User: An asparagine in a loop near the N terminus of YhcF, a GntR-family transcriptional regulator from Bacillota, meets both the framework and CDR3 of this nanobody. What else makes up the interface?

Target: MIFNDNLPIYIQIMNLIKKRIVIGELKEGDKLPSVRELSTELKVNPNTIQRSYQELEREELVFTQRGMGTFVVENKEIIKDLKKNMASNIVKSFITDMKSLGFNPLEIIELINDSVKEVK

Starting nanobody: QVQLQESGGGLVQPGGSLRLSCAASGRTAGIESMSWFRQAPGKEREFVAVAIWSGNRTFYADSVQGRFTVSRDDAKNTVYLQMNSLKPEDTAVYYCAIEIQIGLFNYESYWGQGTQVTVSA

Modelled complex:
């Protein structure tokens, strides 16, 4: 993983974990990599990984069981809200680009309707 | 294609306050974060604060926790840094940085040119 210099590394690691949850690589109840394992994988100080996991727990996306590790919460509404938050910026960016191409709101909605079934 | 303009720097006495602004212009839809960093002479640039759009979270460096507050005005694409109880060690050039989401996991980053903050008697 390549880290940007415009965010603290621990925040970028939080985003990596959120990505894995959203795309289904980490499912509800799944165990996250241990602090040591992820530290080795990403070549990042274990304290930074631990900070990332603490912040994810504060956001109620994961929970820690002493002696057992850290796990994805089993709460469909929290996971749904995570997906909606991540999607919101993509939608705003898409709409901005479509308006730059000259589409009005109704044309954007029609384009989406026409395209939705083709993408799967 | 995003431009950042910081403002609000200046000279202030210890214990004083300043409010920095960072205004983003250009293609700004999809802002994920706006951050403040600072660089003192002879030192490496260090993180100060960040506002995260998804989940509406803020994070601070330990050295400024409780003294600095980051806030945002989405209508103006502007983030503010309220700096209270300023100390001489807060003297630095303050940089704004922005991360814009351009795909599900694709981002573009931009930096401002910085604004000087000087804390001295």
């Amino acid at each position: 993983m390549i880290f940007n210099d415009n965010l603290p590394i621990y925040i970028q690691i939080m985003n990596l974990i959120k990505k894995r949850i959203v795309i289904g690589e980490l499912k509800e109840g799944d165990k996250l990599p241990s602090v040591r394992e992820l530290s080795t994988e990403l070549k990042v100080n274990p304290n930074t990984i631990q900070r990332s996991y603490q912040e994810l727990e504060r956001e109620e996306l994961v929970f820690t069981q002493r002696g057992m590790g850290t796990f994805v919460v089993e709460n469909k509404e929290i996971i749904k809200d995570l997906k909606k938050n991540m999607a919101s910026n993509i939608v705003k960016s898409f709409i901005t680009d479509m308006k730059s191409l000259g589409f009005n709101p109704l044309e954007i909605i029609e384009l989406i309707n026409d395209s939705v079934k083709e993408v799967k | 294609q995003v431009q950042l303009q910081e403002s609000g720097g200046g000279l202030v006495q210890p214990g004083g306050s300043l409010r920095l602004s960072c205004a983003a212009s250009g293609r700004t839809a999809g802002i994920e974060s706006m951050s403040w960093f600072r660089q003192a002479p002879g030192k490496e640039r260090e993180f100060v604060a960040v506002a995260i759009w998804s989940g509406n979270r803020t994070f601070y460096a330990d050295s400024v926790q409780g003294r600095f507050t980051v806030s945002r005005d989405d209508a103006k694409n502007t983030v503010y840094l309220q700096m209270n109880s300023l100390k001489p060690e807060d003297t630095a050039v303050y940089y704004c940085a922005i991360e814009i989401q351009i795909g599900l996991f694709n981002y573009e980053s931009y930096w401002g040119q910085g604004t000087q903050v000087t804390v001295s008697a």

Model: All structures and binding effects here are computed, not measured. Numbering runs sequentially along each chain, without an antibody scheme.

That asparagine, target Asn6, touches binder Phe37, Ser109 and Trp111. Along the target's helices, binder Arg27 pairs with Asp97, and binder Arg57 with Glu55 and Glu59. Binder Phe59 and Phe105 cover separate, partly hydrophobic patches.

User: What happens with binder Ser35 to Tyr and Ser109 to Leu?

Model: Ser35 in CDR1 grazes target Asn6, and Ser109 in CDR3 hydrogen-bonds to it. The mutant ranks far worse than the start, which remains the working design. No reliable pose emerges; crowding or a lost hydrogen bond could be responsible.

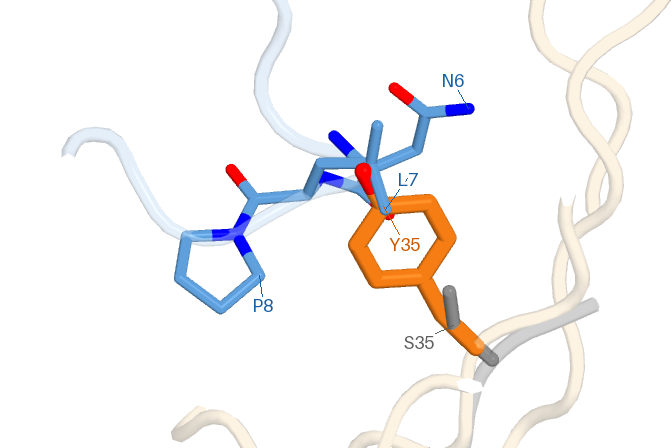
Ser35 to Tyr, overlaid on the earlier pose near target Asn6, Leu7 and Pro8, with the old side chain gray, the new orange and the target blue. Dashes in these pictures mark polar contacts in a single prediction; the text follows the consensus of the predictions, so the two can differ.

User: And Ser33 to Ala with Ile98 to Trp?

Model: Ser33 in CDR1 brushes target Leu7, while Ile98 in CDR3 has no lasting target contact. The pair is predicted to impair binding. Ala33 still brushes Leu7 and Trp98 just reaches target Asn6, so the contacts leave the decline unexplained.

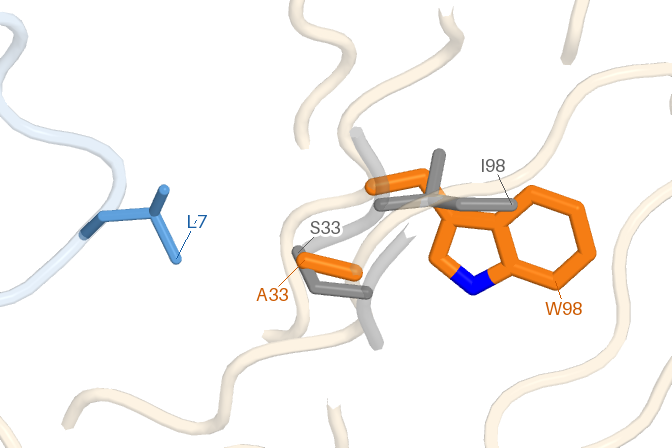
Ser33 to Ala and Ile98 to Trp, with target Leu7.

User: What about Glu32 to Asp, Arg57 to Asp and Gln101 to Pro?

Model: Glu32 in CDR1 hydrogen-bonds to target Asn89, Arg57 in CDR2 bridges to the target glutamates, and Gln101 in CDR3 rests against target Asn89 and Ile90. These changes are predicted to destabilize the complex greatly, leaving its arrangement uncertain. Asp57 may repel the glutamates, though its effect is not isolated.

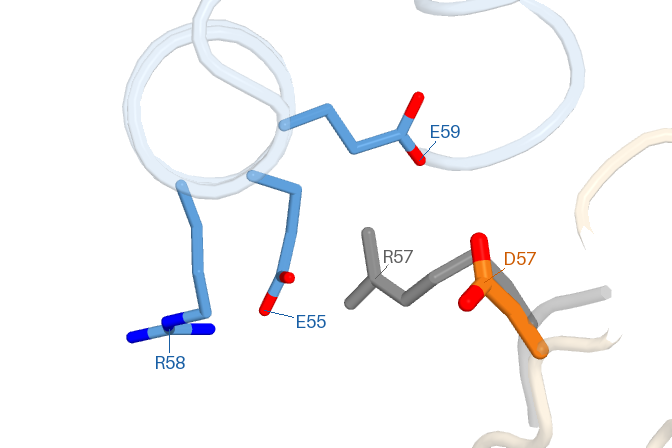
Arg57 to Asp, overlaid on the earlier pose beside target Glu55, Arg58 and Glu59.

User: How do Arg27 to Pro, Ile31 to Ala and Trp53 to Met fare?

Model: In CDR1, Arg27 bonds with target Ser93 and Asp97, and Ile31's backbone with target Asn89. Trp53 in CDR2 has no consistent partner. This mutant ranks far worse and cannot be placed confidently. Proline removes a charge and restricts the backbone, either of which may contribute.

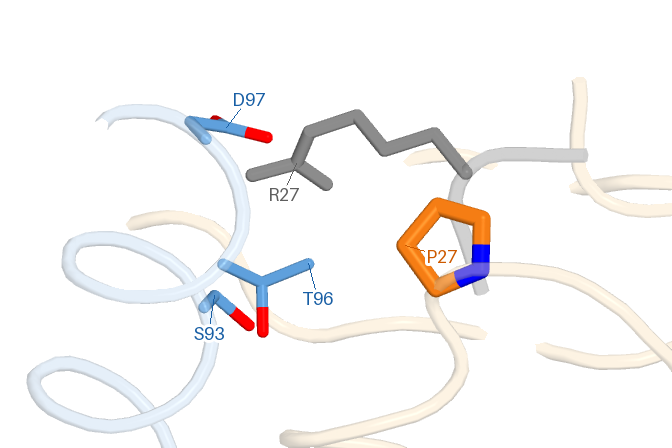
Arg27 to Pro, with target Ser93, Thr96 and Asp97.

User: What does Glu99 to Val do alone?

Model: Glu99 in CDR3 lightly touches target Asn4, Asn6 and Leu7. Valine ranks worse. It grazes only Asn6, and may suit this polar loop less well.

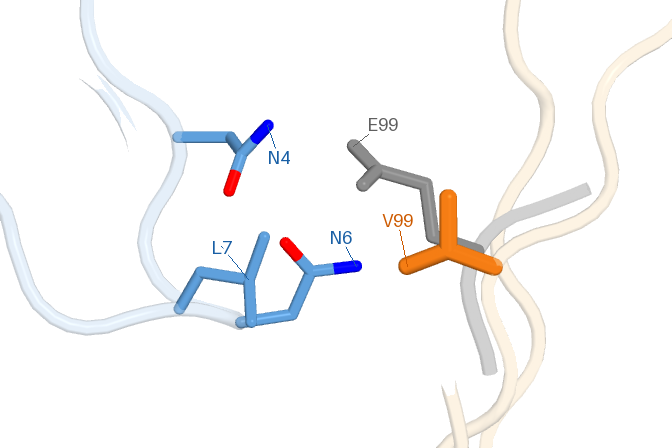
Glu99 to Val, with target Asn4, Asn6 and Leu7.

User: And Ala29 to Gly with Ile52 to Met?

Model: Ala29 in CDR1 sits against target Thr96; Ile52 in CDR2 skims target Leu7 and Ile11. The pair is predicted to improve binding and enters the working design. Neither new residue makes firm contact, but binder Arg27 settles against Thr96 and binder Trp111 hydrogen-bonds to target Asn6, while binder Gln101 leaves target Ile90. Glycine may make room for the arginine, although either change could account for the gain.

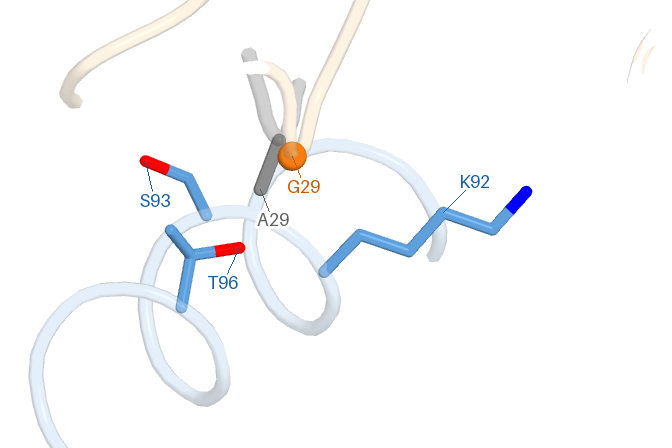
Ala29 to Gly, with target Lys92, Ser93 and Thr96.

User: What about Arg27 to Ile and Gln101 to Tyr?

Model: Arg27 engages target Ser93, Thr96 and Asp97, and Gln101 meets target Asn89 and Ser93. The mutant ranks far worse. Tyr101 lies against target Asn89 and Ile90, but Ile27 holds no steady contact, suggesting that the arginine's lost bonds are costly.

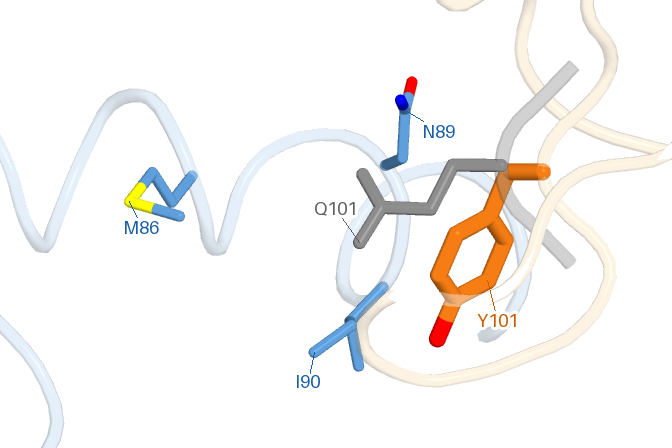
Gln101 to Tyr, with target Met86, Asn89 and Ile90.

User: And Ser109 to Asn?

Model: Serine hydrogen-bonds to target Asn6. The ranking is essentially unchanged, so the working design keeps serine. Asparagine preserves the bond and adds packing there, without evident benefit.

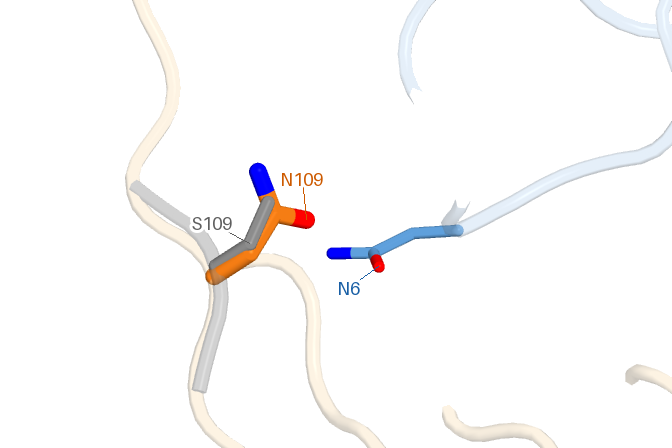
Ser109 to Asn, with target Asn6.

User: How does Phe105 to Ile fare?

Model: This CDR3 ring lies against target Lys19, Ile23 and Met86. Isoleucine is predicted to destabilize the complex. It only grazes Lys19, and binder Leu104 loses its packing against target Ile90. The smaller side chain probably cannot span the patch.

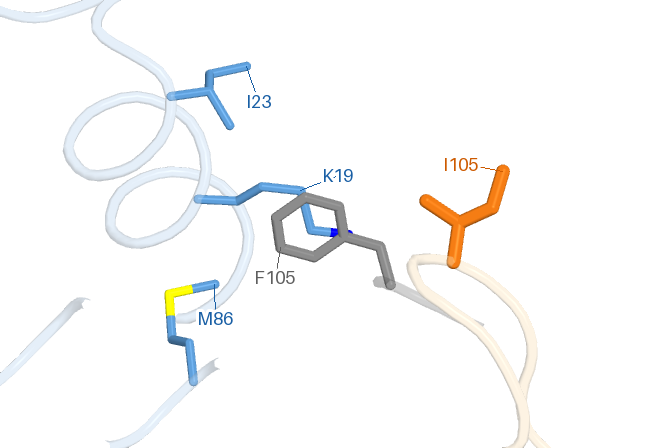
Phe105 to Ile, with target Lys19, Ile23 and Met86.

User: What of Gly29 to Trp, Phe59 to Thr and Phe105 to Tyr?

Model: Gly29 skims target Lys92, Ser93 and Thr96. Phe59 in CDR2 covers target Tyr10, Ile11, Met14 and Glu55, and Phe105 covers the Lys19 patch. The combination ranks far worse, with no dependable pose. Added bulk at 29 or lost packing at 59 could explain it; tyrosine cannot be judged separately.

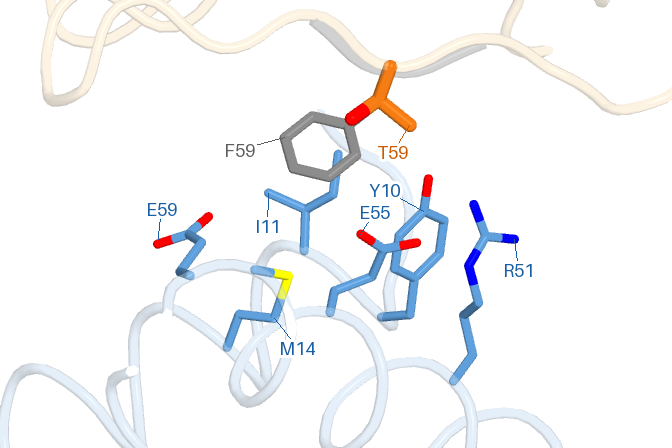
Phe59 to Thr, overlaid on the earlier pose near target Tyr10, Ile11, Met14 and Glu55.

User: And Gly29 to Ser?

Model: Glycine only skims the helix around target Thr96. Serine is predicted to impair binding. It hydrogen-bonds and packs against Thr96, but binder Arg27 loses its own contact there, so the new interaction may displace a more useful one.

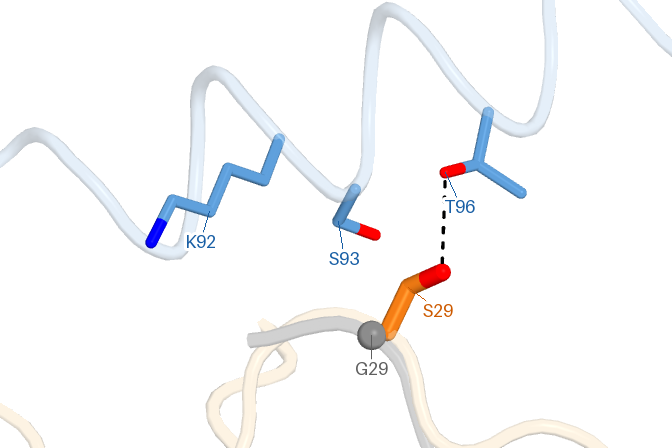
Gly29 to Ser, with target Lys92, Ser93 and Thr96.

User: What about Gly29 to Leu with Arg57 to Tyr?

Model: Gly29 borders that same helix, and Arg57 forms salt bridges with target Glu55 and Glu59. This pair ranks far worse, and its placement is uncertain. Crowding at 29 and lost charge pairing at 57 are both plausible causes.

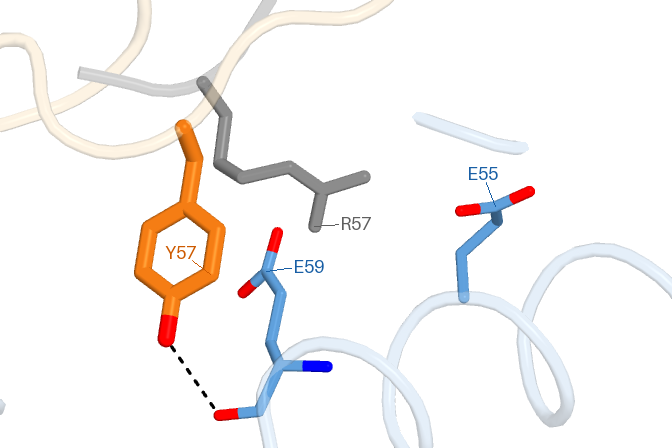
Arg57 to Tyr, with target Glu55 and Glu59.

User: How does Phe105 to Trp fare?

Model: Phenylalanine contacts target Lys19, Ile23 and Met86. Tryptophan is predicted to stabilize the complex and joins the working design. It rests on target Leu16 and Lys19. Binder Tyr107 and the backbone of binder Leu104 gain hydrogen bonds to Lys19, and binder Gln101 regains target Ile90. The broader ring seems to help seat the surrounding loop.

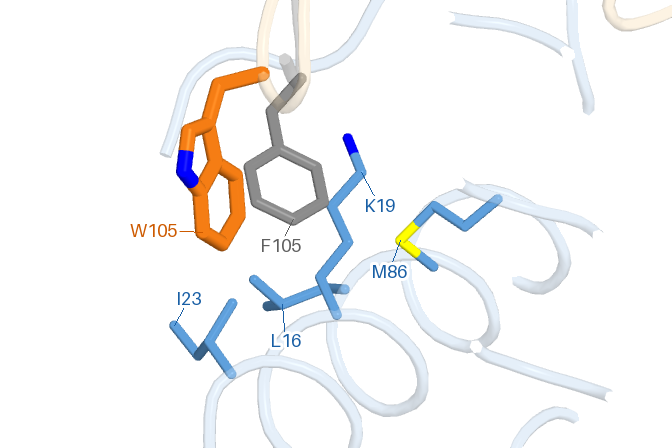
Phe105 to Trp, with target Leu16, Lys19, Ile23 and Met86.

User: And Gly30 to Tyr with Ile31 to Tyr?

Model: Both CDR1 residues brush target Asn89, with Gly30 also skimming target Lys92 and Ser93. The pair is predicted to impair binding severely. Tyr30 leans on Lys92, Tyr31 has no stable partner, and binder Trp53 packs against Asn89 while binder Gln101 ceases to. The bulky rings may disturb the fit along this helix.

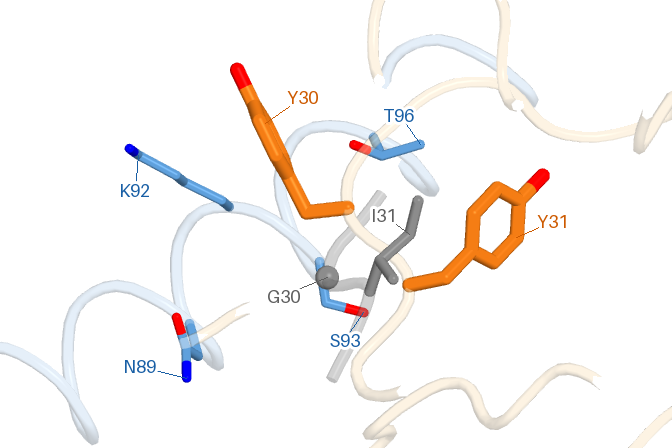
Gly30 to Tyr and Ile31 to Tyr, with target Asn89, Lys92, Ser93 and Thr96.

User: What about Arg27 to Lys and Tyr107 to Trp?

Model: Arg27 engages target Ser93, Thr96 and Asp97; Tyr107 in CDR3 hydrogen-bonds and packs with target Lys19. The mutant ranks worse. Lysine keeps Thr96 and the salt bridge but loses the Ser93 bonds. Trp107 moves to target Asn4, and binder Glu32 trades target Asn89 for Asn15. Lost hydrogen bonds at either changed position may be responsible.

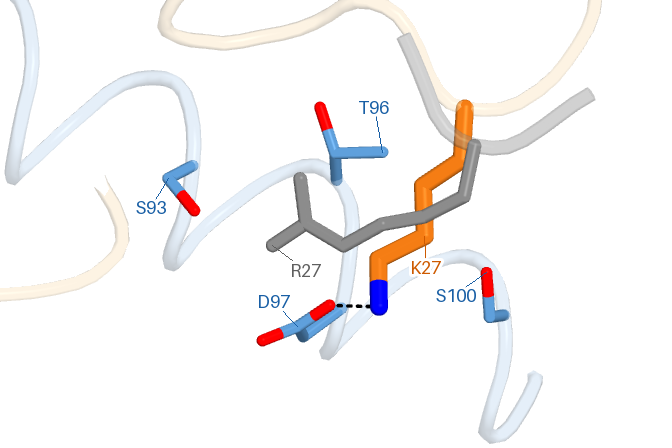
Arg27 to Lys, with target Ser93, Thr96, Asp97 and Ser100.

User: And Ser33 to Ala, Ser54 to Thr and Ser109 to Asn?

Model: Ser33 grazes target Leu7, Ser54 in CDR2 grazes target Asn85, and Ser109 hydrogen-bonds to target Asn6. This mutant ranks better and becomes the working design. Ala33 still grazes Leu7, and Asn109 adds packing against Asn6. Target Asn89 gains contact with Thr54 and a hydrogen bond to binder Gly30's backbone, while losing packing from binder Gln101. Threonine's extra methyl is a plausible contributor, since Asn109 alone makes little difference, but no mutant isolates it.

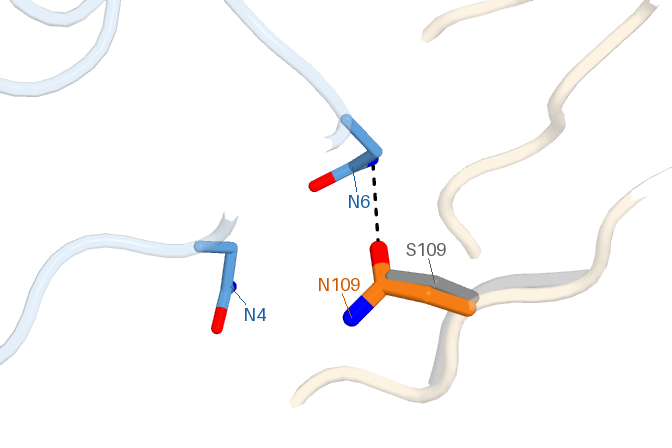
Ser109 to Asn, with target Asn4 and Asn6.

User: What happens with Arg57 to Val, Leu104 to Val and Asn109 to Asp?

Model: Arg57 pairs with the target glutamates, Leu104 in CDR3 contacts target Lys19, Met86 and Ile90, and Asn109 bonds to target Asn6. The changes are predicted to destabilize the complex greatly, and no trustworthy pose results. Lost salt bridges and a shorter hydrophobic reach may both matter.

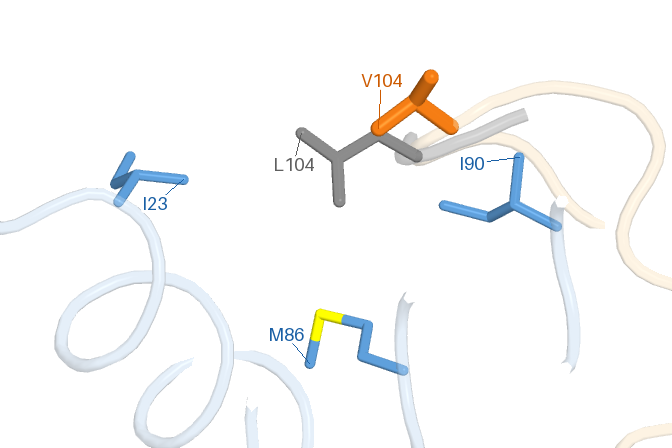
Leu104 to Val, overlaid on the earlier pose beside target Ile23, Met86 and Ile90.

User: Where does that leave the design?

Model: The best overall carries Ala29 to Gly, Ser33 to Ala, Ile52 to Met, Ser54 to Thr, Phe105 to Trp and Ser109 to Asn. It ranks far better than the start, with a confidently predicted interface.

Final nanobody: QVQLQESGGGLVQPGGSLRLSCAASGRTGGIEAMSWFRQAPGKEREFVAVAMWTGNRTFYADSVQGRFTVSRDDAKNTVYLQMNSLKPEDTAVYYCAIEIQIGLWNYENYWGQGTQVTVSA

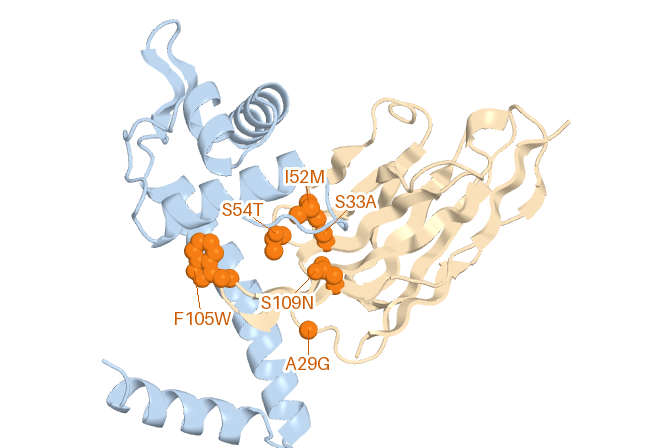
The final complex, with the target pale blue, the binder pale orange and changed side chains as orange spheres.

User: What does this target want from a binder?

Model: The predictions favor arginine at binder position 27 for target Ser93 and Asp97, and at 57 for target Glu55 and Glu59. Every mutant replacing either ranks worse, though always alongside other changes. At binder position 105, tryptophan ranks above phenylalanine, and phenylalanine above isoleucine, suggesting that a broad ring suits the patch around target Lys19.

The favored design also keeps aromatic Phe59 over target Tyr10, Ile11 and Met14, hydrophobic Leu104 against target Met86 and Ile90, and Tyr107 bonded to target Lys19. Polar binder groups meet target Asn6 and Asn89, while framework aromatics cover the target's N-terminal loop.

Glycine is preferred to serine at binder position 29, and glutamate to valine at 99. Combined changes also suggest avoiding bulky replacements at 29 to 31 and at 35, where there may be little room.